Mutating a nanobody against a Tepidibacillus phosphohydrolase

Our target was a phosphohydrolase from Tepidibacillus: MIEKAVAELKQYFILDEKRVAYGLKVLQHAEEIAEQEQIQDEKMKQVIALTSLFSHIGIQEAEKKYRSTGGKYQELEGPPIAKEILERSGVEQDVIDRTLYIIGHQYTFNKIDGIDFQIIWEAKLLVNLEEKNLYHDPQHYPDMDRIFSTQAGKEKLKKLFNIN

The starting nanobody, numbered sequentially along its chain, was: QVKLEESGGGLVQAGGSLRLSCAASGRTDSILSMGWFRQTPGKERELVAAISWSSSRTHYADSVKGRFTISRDNAKSTVYLQMNSLKPEDTAVYYCAALVRGSPDLYWGPGTQVTVSS

The predicted pose of the binder on its target:
Amino acid sequence: MIEKAVAELKQYFILDEKRVAYGLKVLQHAEEIAEQEQIQDEKMKQVIALTSLFSHIGIQEAEKKYRSTGGKYQELEGPPIAKEILERSGVEQDVIDRTLYIIGHQYTFNKIDGIDFQIIWEAKLLVNLEEKNLYHDPQHYPDMDRIFSTQAGKEKLKKLFNIN
Amino acid sequence: QVKLEESGGGLVQAGGSLRLSCAASGRTDSILSMGWFRQTPGKERELVAAISWSSSRTHYADSVKGRFTISRDNAKSTVYLQMNSLKPEDTAVYYCAALVRGSPDLYWGPGTQVTVSS
């Protein structure tokens, strides 16, 4: 499942390797958080993995259509693209529907409605903090800590900011 | 195995044009996409343009949009980069790259120098 999804991602992004790398970084954090939070439901694990990989699937279309990669445009463009790929890949419809909901609201904090979505939210924040090197300024830690609600996510945040 | 061979580089005055070609040989039936990267000394290689091998999808770096056009000829297993309105900032070694089904890494050509004089 994951290997096929990664191959589809590589094919869709046509050599834009940094977009594929983003999805893989989100996936790594999200799976680590899910494991430590003892998520055992196989469909929920599929949702977490696929949502992580496809979280930025709309970014090229957003840039093309609106000249912006802004969150609202990615929420608009991502779901139709992910839907087409996931349906032809044989993913079950309830997993598809949940994955598309999260992708379509991934920048809208008040739409977080379950542990699967919360895990994606936290994983994406960790990647953003790493890529923008924001963890060097401890003044950011308290605001970020308020956003994290999983035990595993909070522990990863402390390690990133080097807080004991 | 896929082998890539670039041609068409050279020296050109600012405002001029060049056309790069990259011919693929070997297991060309497994190519999924091809494109062009460029690199200046001391900098990381950057994507310039890419094209899907089976669809109409293309991608361009912002710095070349409207000036460069990527195209393909599947029968010849060849990708082209038409570079118009060239600027000194376009000076770089241009590398052809291919994504091949089943390969973890991109395939690369040896590169061709493009030099744009003021």

Every structure and every mutation's effect described here came from computation, not measurement.

The first candidate was V100A, and in silico it left affinity about unchanged. Neither valine nor alanine at this CDR3 position kept a steady contact with the target. The binder's T58 gained a backbone hydrogen bond to the target's K64, without evident benefit. The starting design remained the parent, meaning the best design so far.

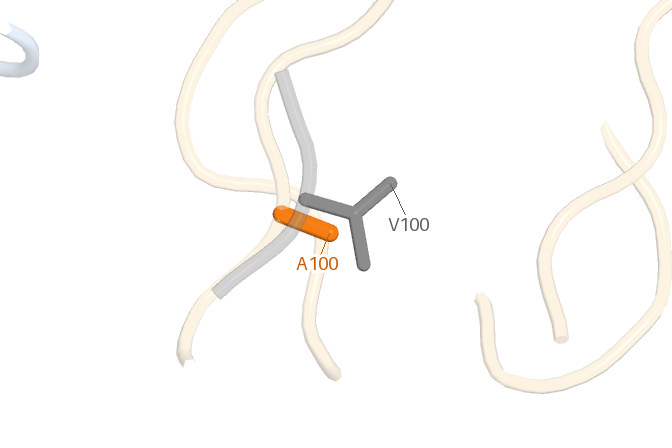
V100A, with the old side chain gray and the new one orange; target residues, otherwise blue, are too distant to appear. Dashes in these pictures mark polar contacts in a single prediction; only those that persist from model to model count as bonds in the text.

The binder bearing M34I, in CDR1, was predicted to stick far worse than the parent. Methionine had only grazed the target's L15, yet with isoleucine the binder could not be placed reliably. So slight a contact did not explain the loss.

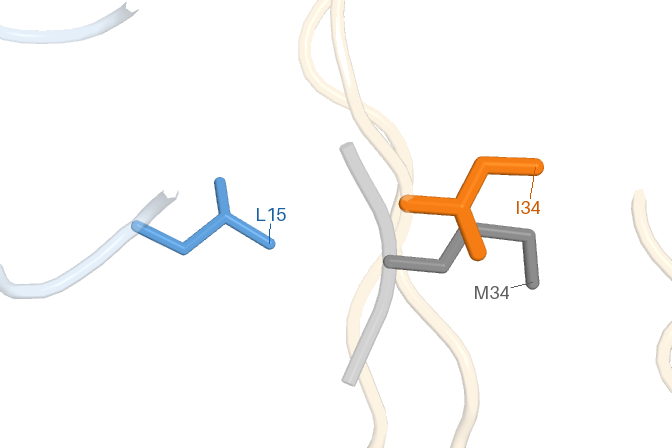
M34I beside the target's L15.

As for R57M with V100A, the modelled binder ended up binding far worse, with no dependable pose. In CDR2, R57 had rested against the target's Y12 and hydrogen-bonded to that residue's backbone and to the target's Q60. Since V100A alone had been neutral, suspicion fell on losing the arginine.

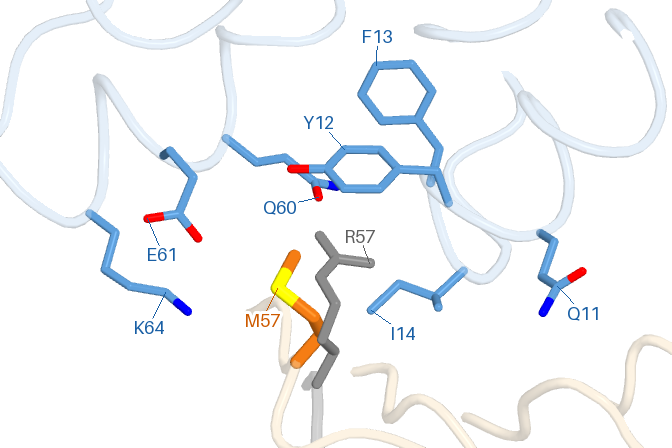
R57M with target residues including Y12, I14 and Q60.

Next came S52Y with L99K, and predicted engagement was greatly reduced. S52 in CDR2 had brushed the target's I14, while L99 in CDR3 had leaned on the target's K10. A lysine beside K10 could have been repelled, but with two mutations and no trustworthy complex, the cause stayed open.

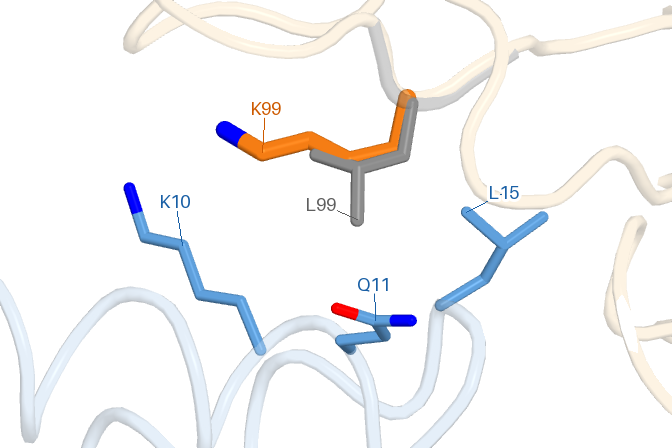
L99K laid onto the parent's pose, with the target's K10, Q11 and L15.

Versus the parent, R57M alone was predicted to bind far worse, again without a settled pose. That sufficed to account for its earlier result alongside V100A. Methionine kept much of arginine's length but lacked its hydrogen-bond donors, suggesting that this parent depended on the bonds to the target's Y12 and Q60.

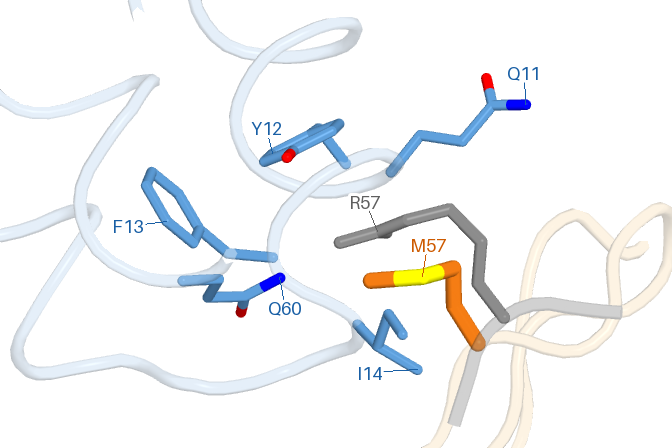
R57M with the target's Q11 through I14 and Q60.

For the candidate with S33A and R57L, computed affinity fell steeply, and the binder's placement became uncertain. S33 in CDR1 had touched the target's I14. Leucine, like methionine, could not replace arginine's hydrogen bonds, a plausible cause, although the alanine may have contributed.

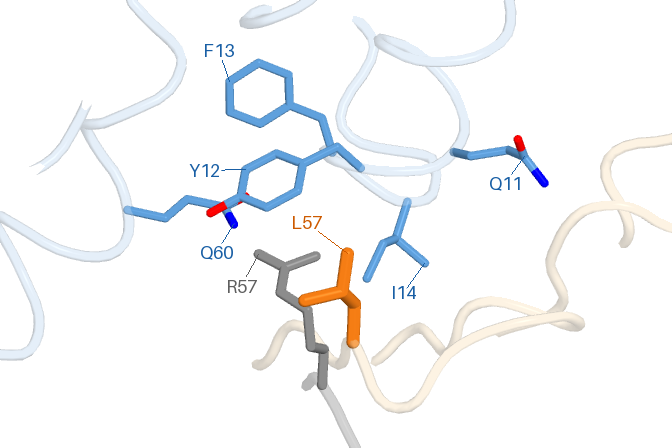
R57L with target residues including Y12 and Q60.

In silico, S33N raised affinity. Where serine had simply lain against the target's I14, asparagine also reached L15 and hydrogen-bonded to the backbone of Q11. Its longer, amide-tipped side chain apparently suited this mix of exposed backbone and hydrophobic residues, even though the binder's H59 lost touch with I14. This candidate became the parent.

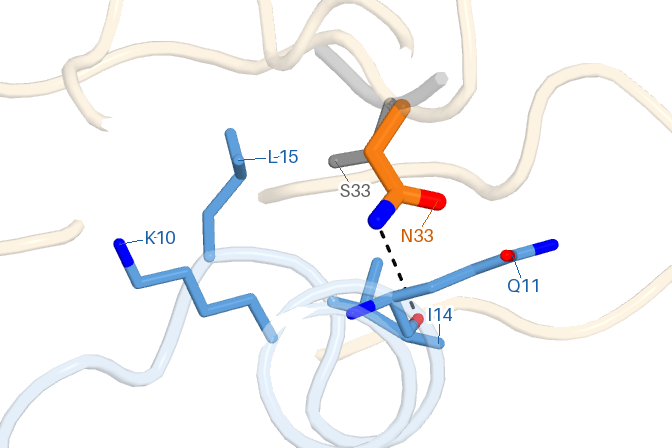
S33N with the target's K10, Q11, I14 and L15.

The binder bearing M34V and L99K was expected to stick far worse than this new parent, and yielded no convincing complex. M34 had hardly met the target's L15, whereas L99 had pressed against the target's K10 and Q11. Charge repulsion was again plausible, but position 34 had also proved sensitive.

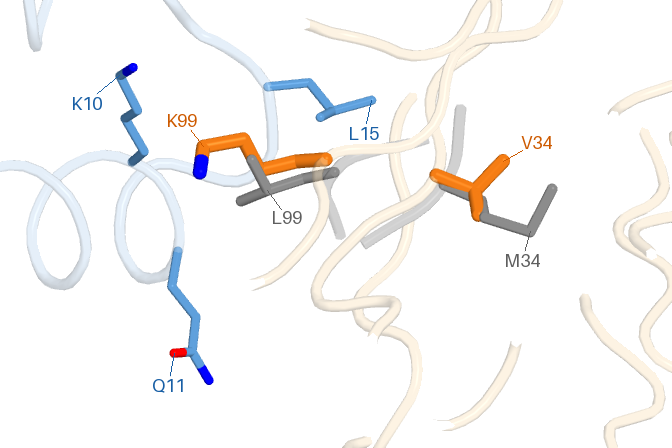
L99K and M34V laid onto the parent's pose, with the target's K10, Q11 and L15.

As for L99F, the binder ended up with better predicted binding. Leucine had reached the target's K10 and Q11; phenylalanine lay against K10, L15, D16, E17 and V20. The broad ring seemed to fill the space where the target's loop met its flanking helices.

The pose shifted as well. The binder's L32 settled onto the target's A7 and K10, N33 moved its hydrogen bond from the backbone of Q11 to that of K10 and left L15, and the framework residue L47 let go of the target's D16. L99F was carried forward with S33N.

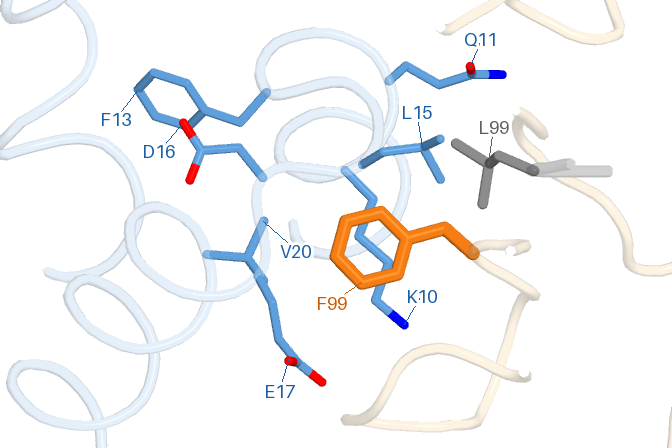
L99F with target residues including K10, L15, E17 and V20.

With S52Y and F99A together, modelled engagement was sharply reduced, and no reliable pose emerged. In the parent, S52 now hydrogen-bonded to the target's Q11. Alanine at 99 removed the ring that had stretched from the target's K10 to V20, a likely cost, though this pair could not separate the two mutations.

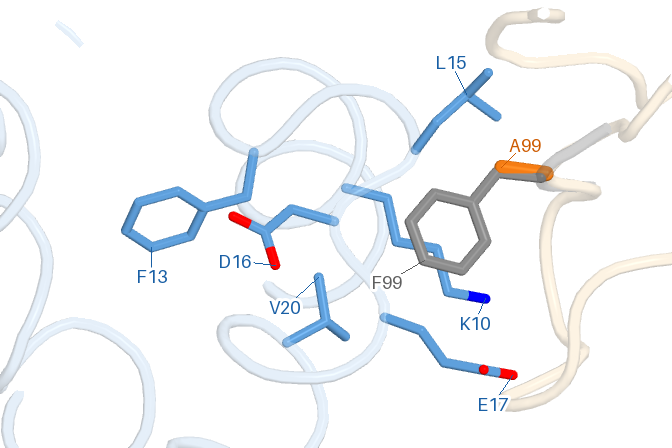
F99A laid onto the parent's pose, with target residues including K10, L15 and V20.

Versus the parent, S52Y with V100A was predicted to bind better. Tyrosine hydrogen-bonded to the backbone of the target's Q11 and covered Q11 and I14, adding packing that serine had lacked. A100 kept valine's backbone hydrogen bond to the target's K10. The binder's H59 and F99 both gained contact with I14, while R57 left the target's Y12 and gave up its bonds to the Q11 and Y12 backbone.

The contacts pointed toward tyrosine, but neither mutation was tested alone on this parent. Both were carried forward. Since tyrosine could evidently fit, the earlier losses with S52Y more likely came from position 99.

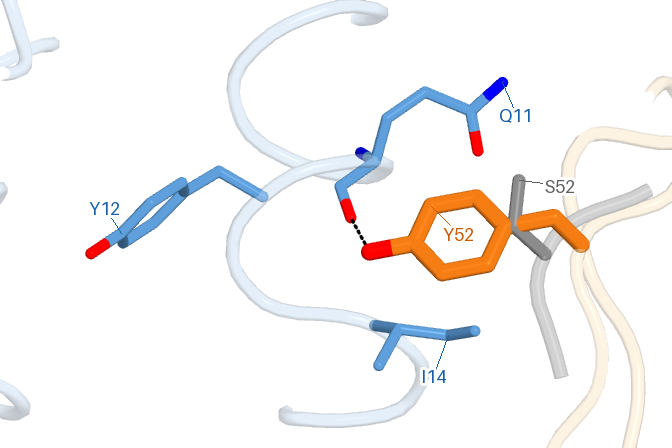
S52Y with the target's Q11, Y12 and I14.

For the candidate with L32D and F99A, predicted affinity fell far below the parent's, leaving the complex unresolved. L32 in CDR1 had covered the target's A7, K10 and Q11. Aspartate offered less nonpolar surface and would be costly to bury, while alanine again removed the ring at 99. Either could have done the damage.

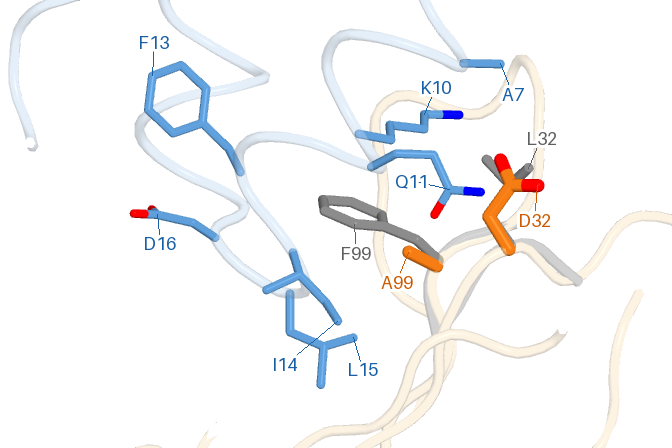
F99A and L32D laid onto the parent's pose, with target residues including A7, K10 and L15.

In silico, M34V alone made little difference to affinity, and the parent was retained. Valine, like methionine, only skimmed the target's L15. That made L99K the likelier culprit in their earlier pairing, though the parent had since changed. The contacts did not explain why valine was tolerated here when isoleucine had been so costly in the starting design.

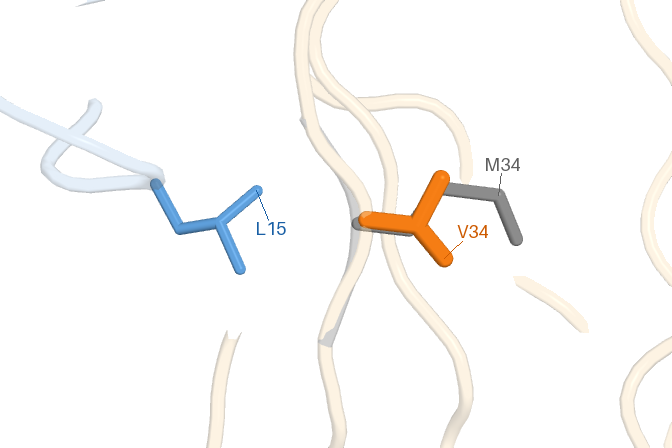
M34V beside the target's L15.

The binder bearing F99K was predicted to stick far worse than the parent, and found no clear resting place. Here position 99 was tested by itself. A flexible, charged chain presumably could not replace the ring against the target's I14, L15 and V20, and the nearby acidic D16 and E17 offered no rescue.

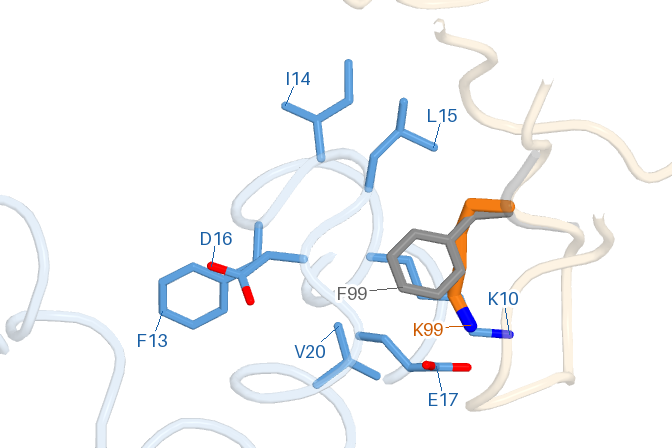
F99K laid onto the parent's pose, with target residues including K10, L15, D16 and E17.

As for A50V, in CDR2, the modelled binder ended up binding far worse. Valine touched the target's I14 and L15 just as alanine had, so the contacts alone gave no explanation. Perhaps its two extra methyl groups crowded an already snug fit.

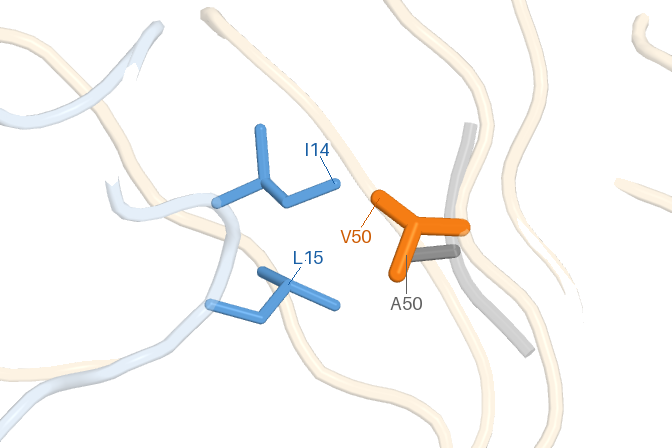
A50V with the target's I14 and L15.

Then came G35V with Y52L, and computed engagement was much reduced, with no credible pose. G35 in CDR1 had scarcely reached the target's L15, and there may have been no room for a side chain. Leucine at 52, meanwhile, could not make tyrosine's hydrogen bond to the target's Q11 backbone. The two effects could not be separated.

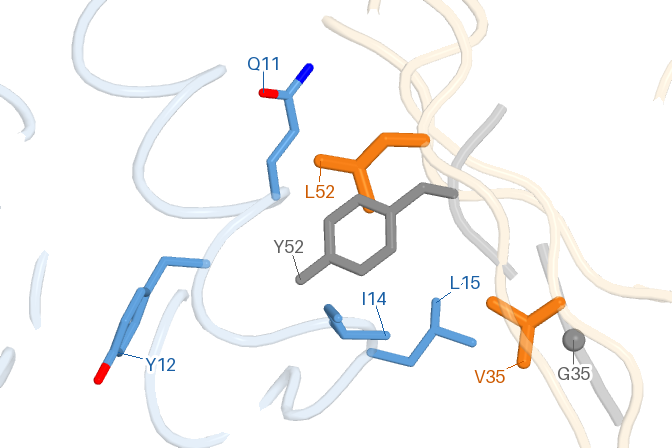
Y52L and G35V with the target's Q11, Y12, I14 and L15.

Versus the parent, L32I was predicted to bind worse. Isoleucine still met the target's A7, K10 and Q11, but other contacts changed. The binder's N33 gained contact with L15 and lost its hydrogen bond to Q11, and its H59 and F99 both came away from I14. Branching closer to the backbone may have nudged the interface out of register.

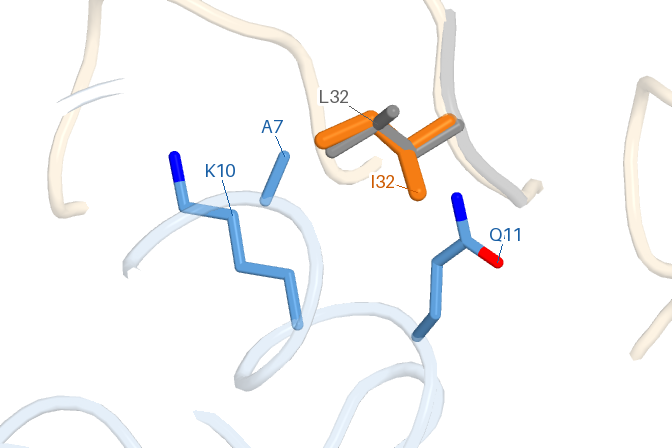
L32I with the target's A7, K10 and Q11.

For the candidate with N33Y and D105G, expected affinity dropped sharply, and the pose was lost. N33 had hydrogen-bonded to the target's Q11 and K10 backbone while touching I14, an arrangement a bulky tyrosine probably could not keep. Glycine removed a negative charge near the target's E17 but may have loosened CDR3. Neither mutation was isolated.

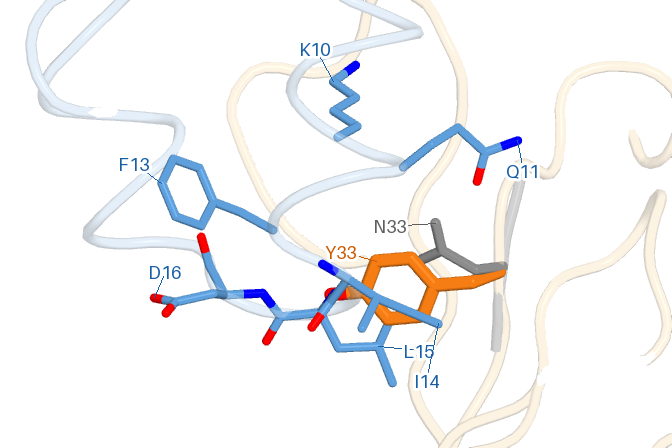
N33Y laid onto the parent's pose, with target residues including K10, Q11 and I14.

The best design overall therefore carried S33N, S52Y, L99F and V100A, and was predicted to bind far better than the start, with a confidently modelled interface.

Its sequence was: QVKLEESGGGLVQAGGSLRLSCAASGRTDSILNMGWFRQTPGKERELVAAIYWSSSRTHYADSVKGRFTISRDNAKSTVYLQMNSLKPEDTAVYYCAAFARGSPDLYWGPGTQVTVSS

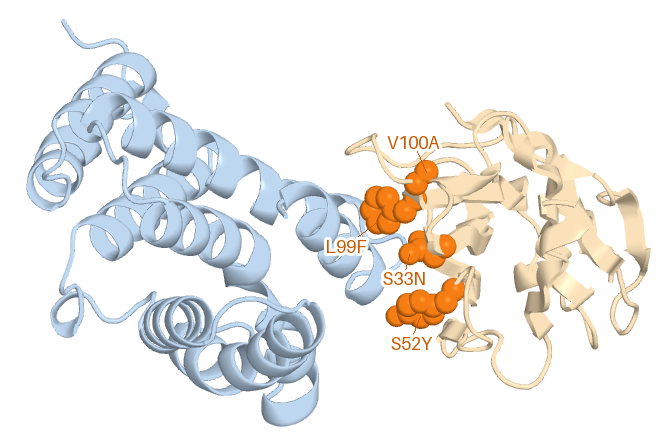
The final complex, with the target pale blue, the binder pale orange and the side chains that differ from the start as orange spheres.

So what did this target want? The predictions favored hydrophobic cover for its I14 and L15 loop, with hydrogen bonds to the neighboring K10 and Q11. On the binder, that meant an aromatic ring at 99, a compact amide at 33, leucine at 32, a small alanine at 50, and tyrosine at 52, which arrived together with alanine at 100. F37, L47, H59 and L106 completed the cover, while the CDR3 backbone bonded to the target's K10 and E17.

The predictions disfavored lysine at 99, extra bulk at 50 and isoleucine at 32, along with every pairing that put alanine at 99. They also disfavored a nonpolar replacement for R57 in the starting design, although its bond to the target's Y12 became dispensable once other contacts had formed.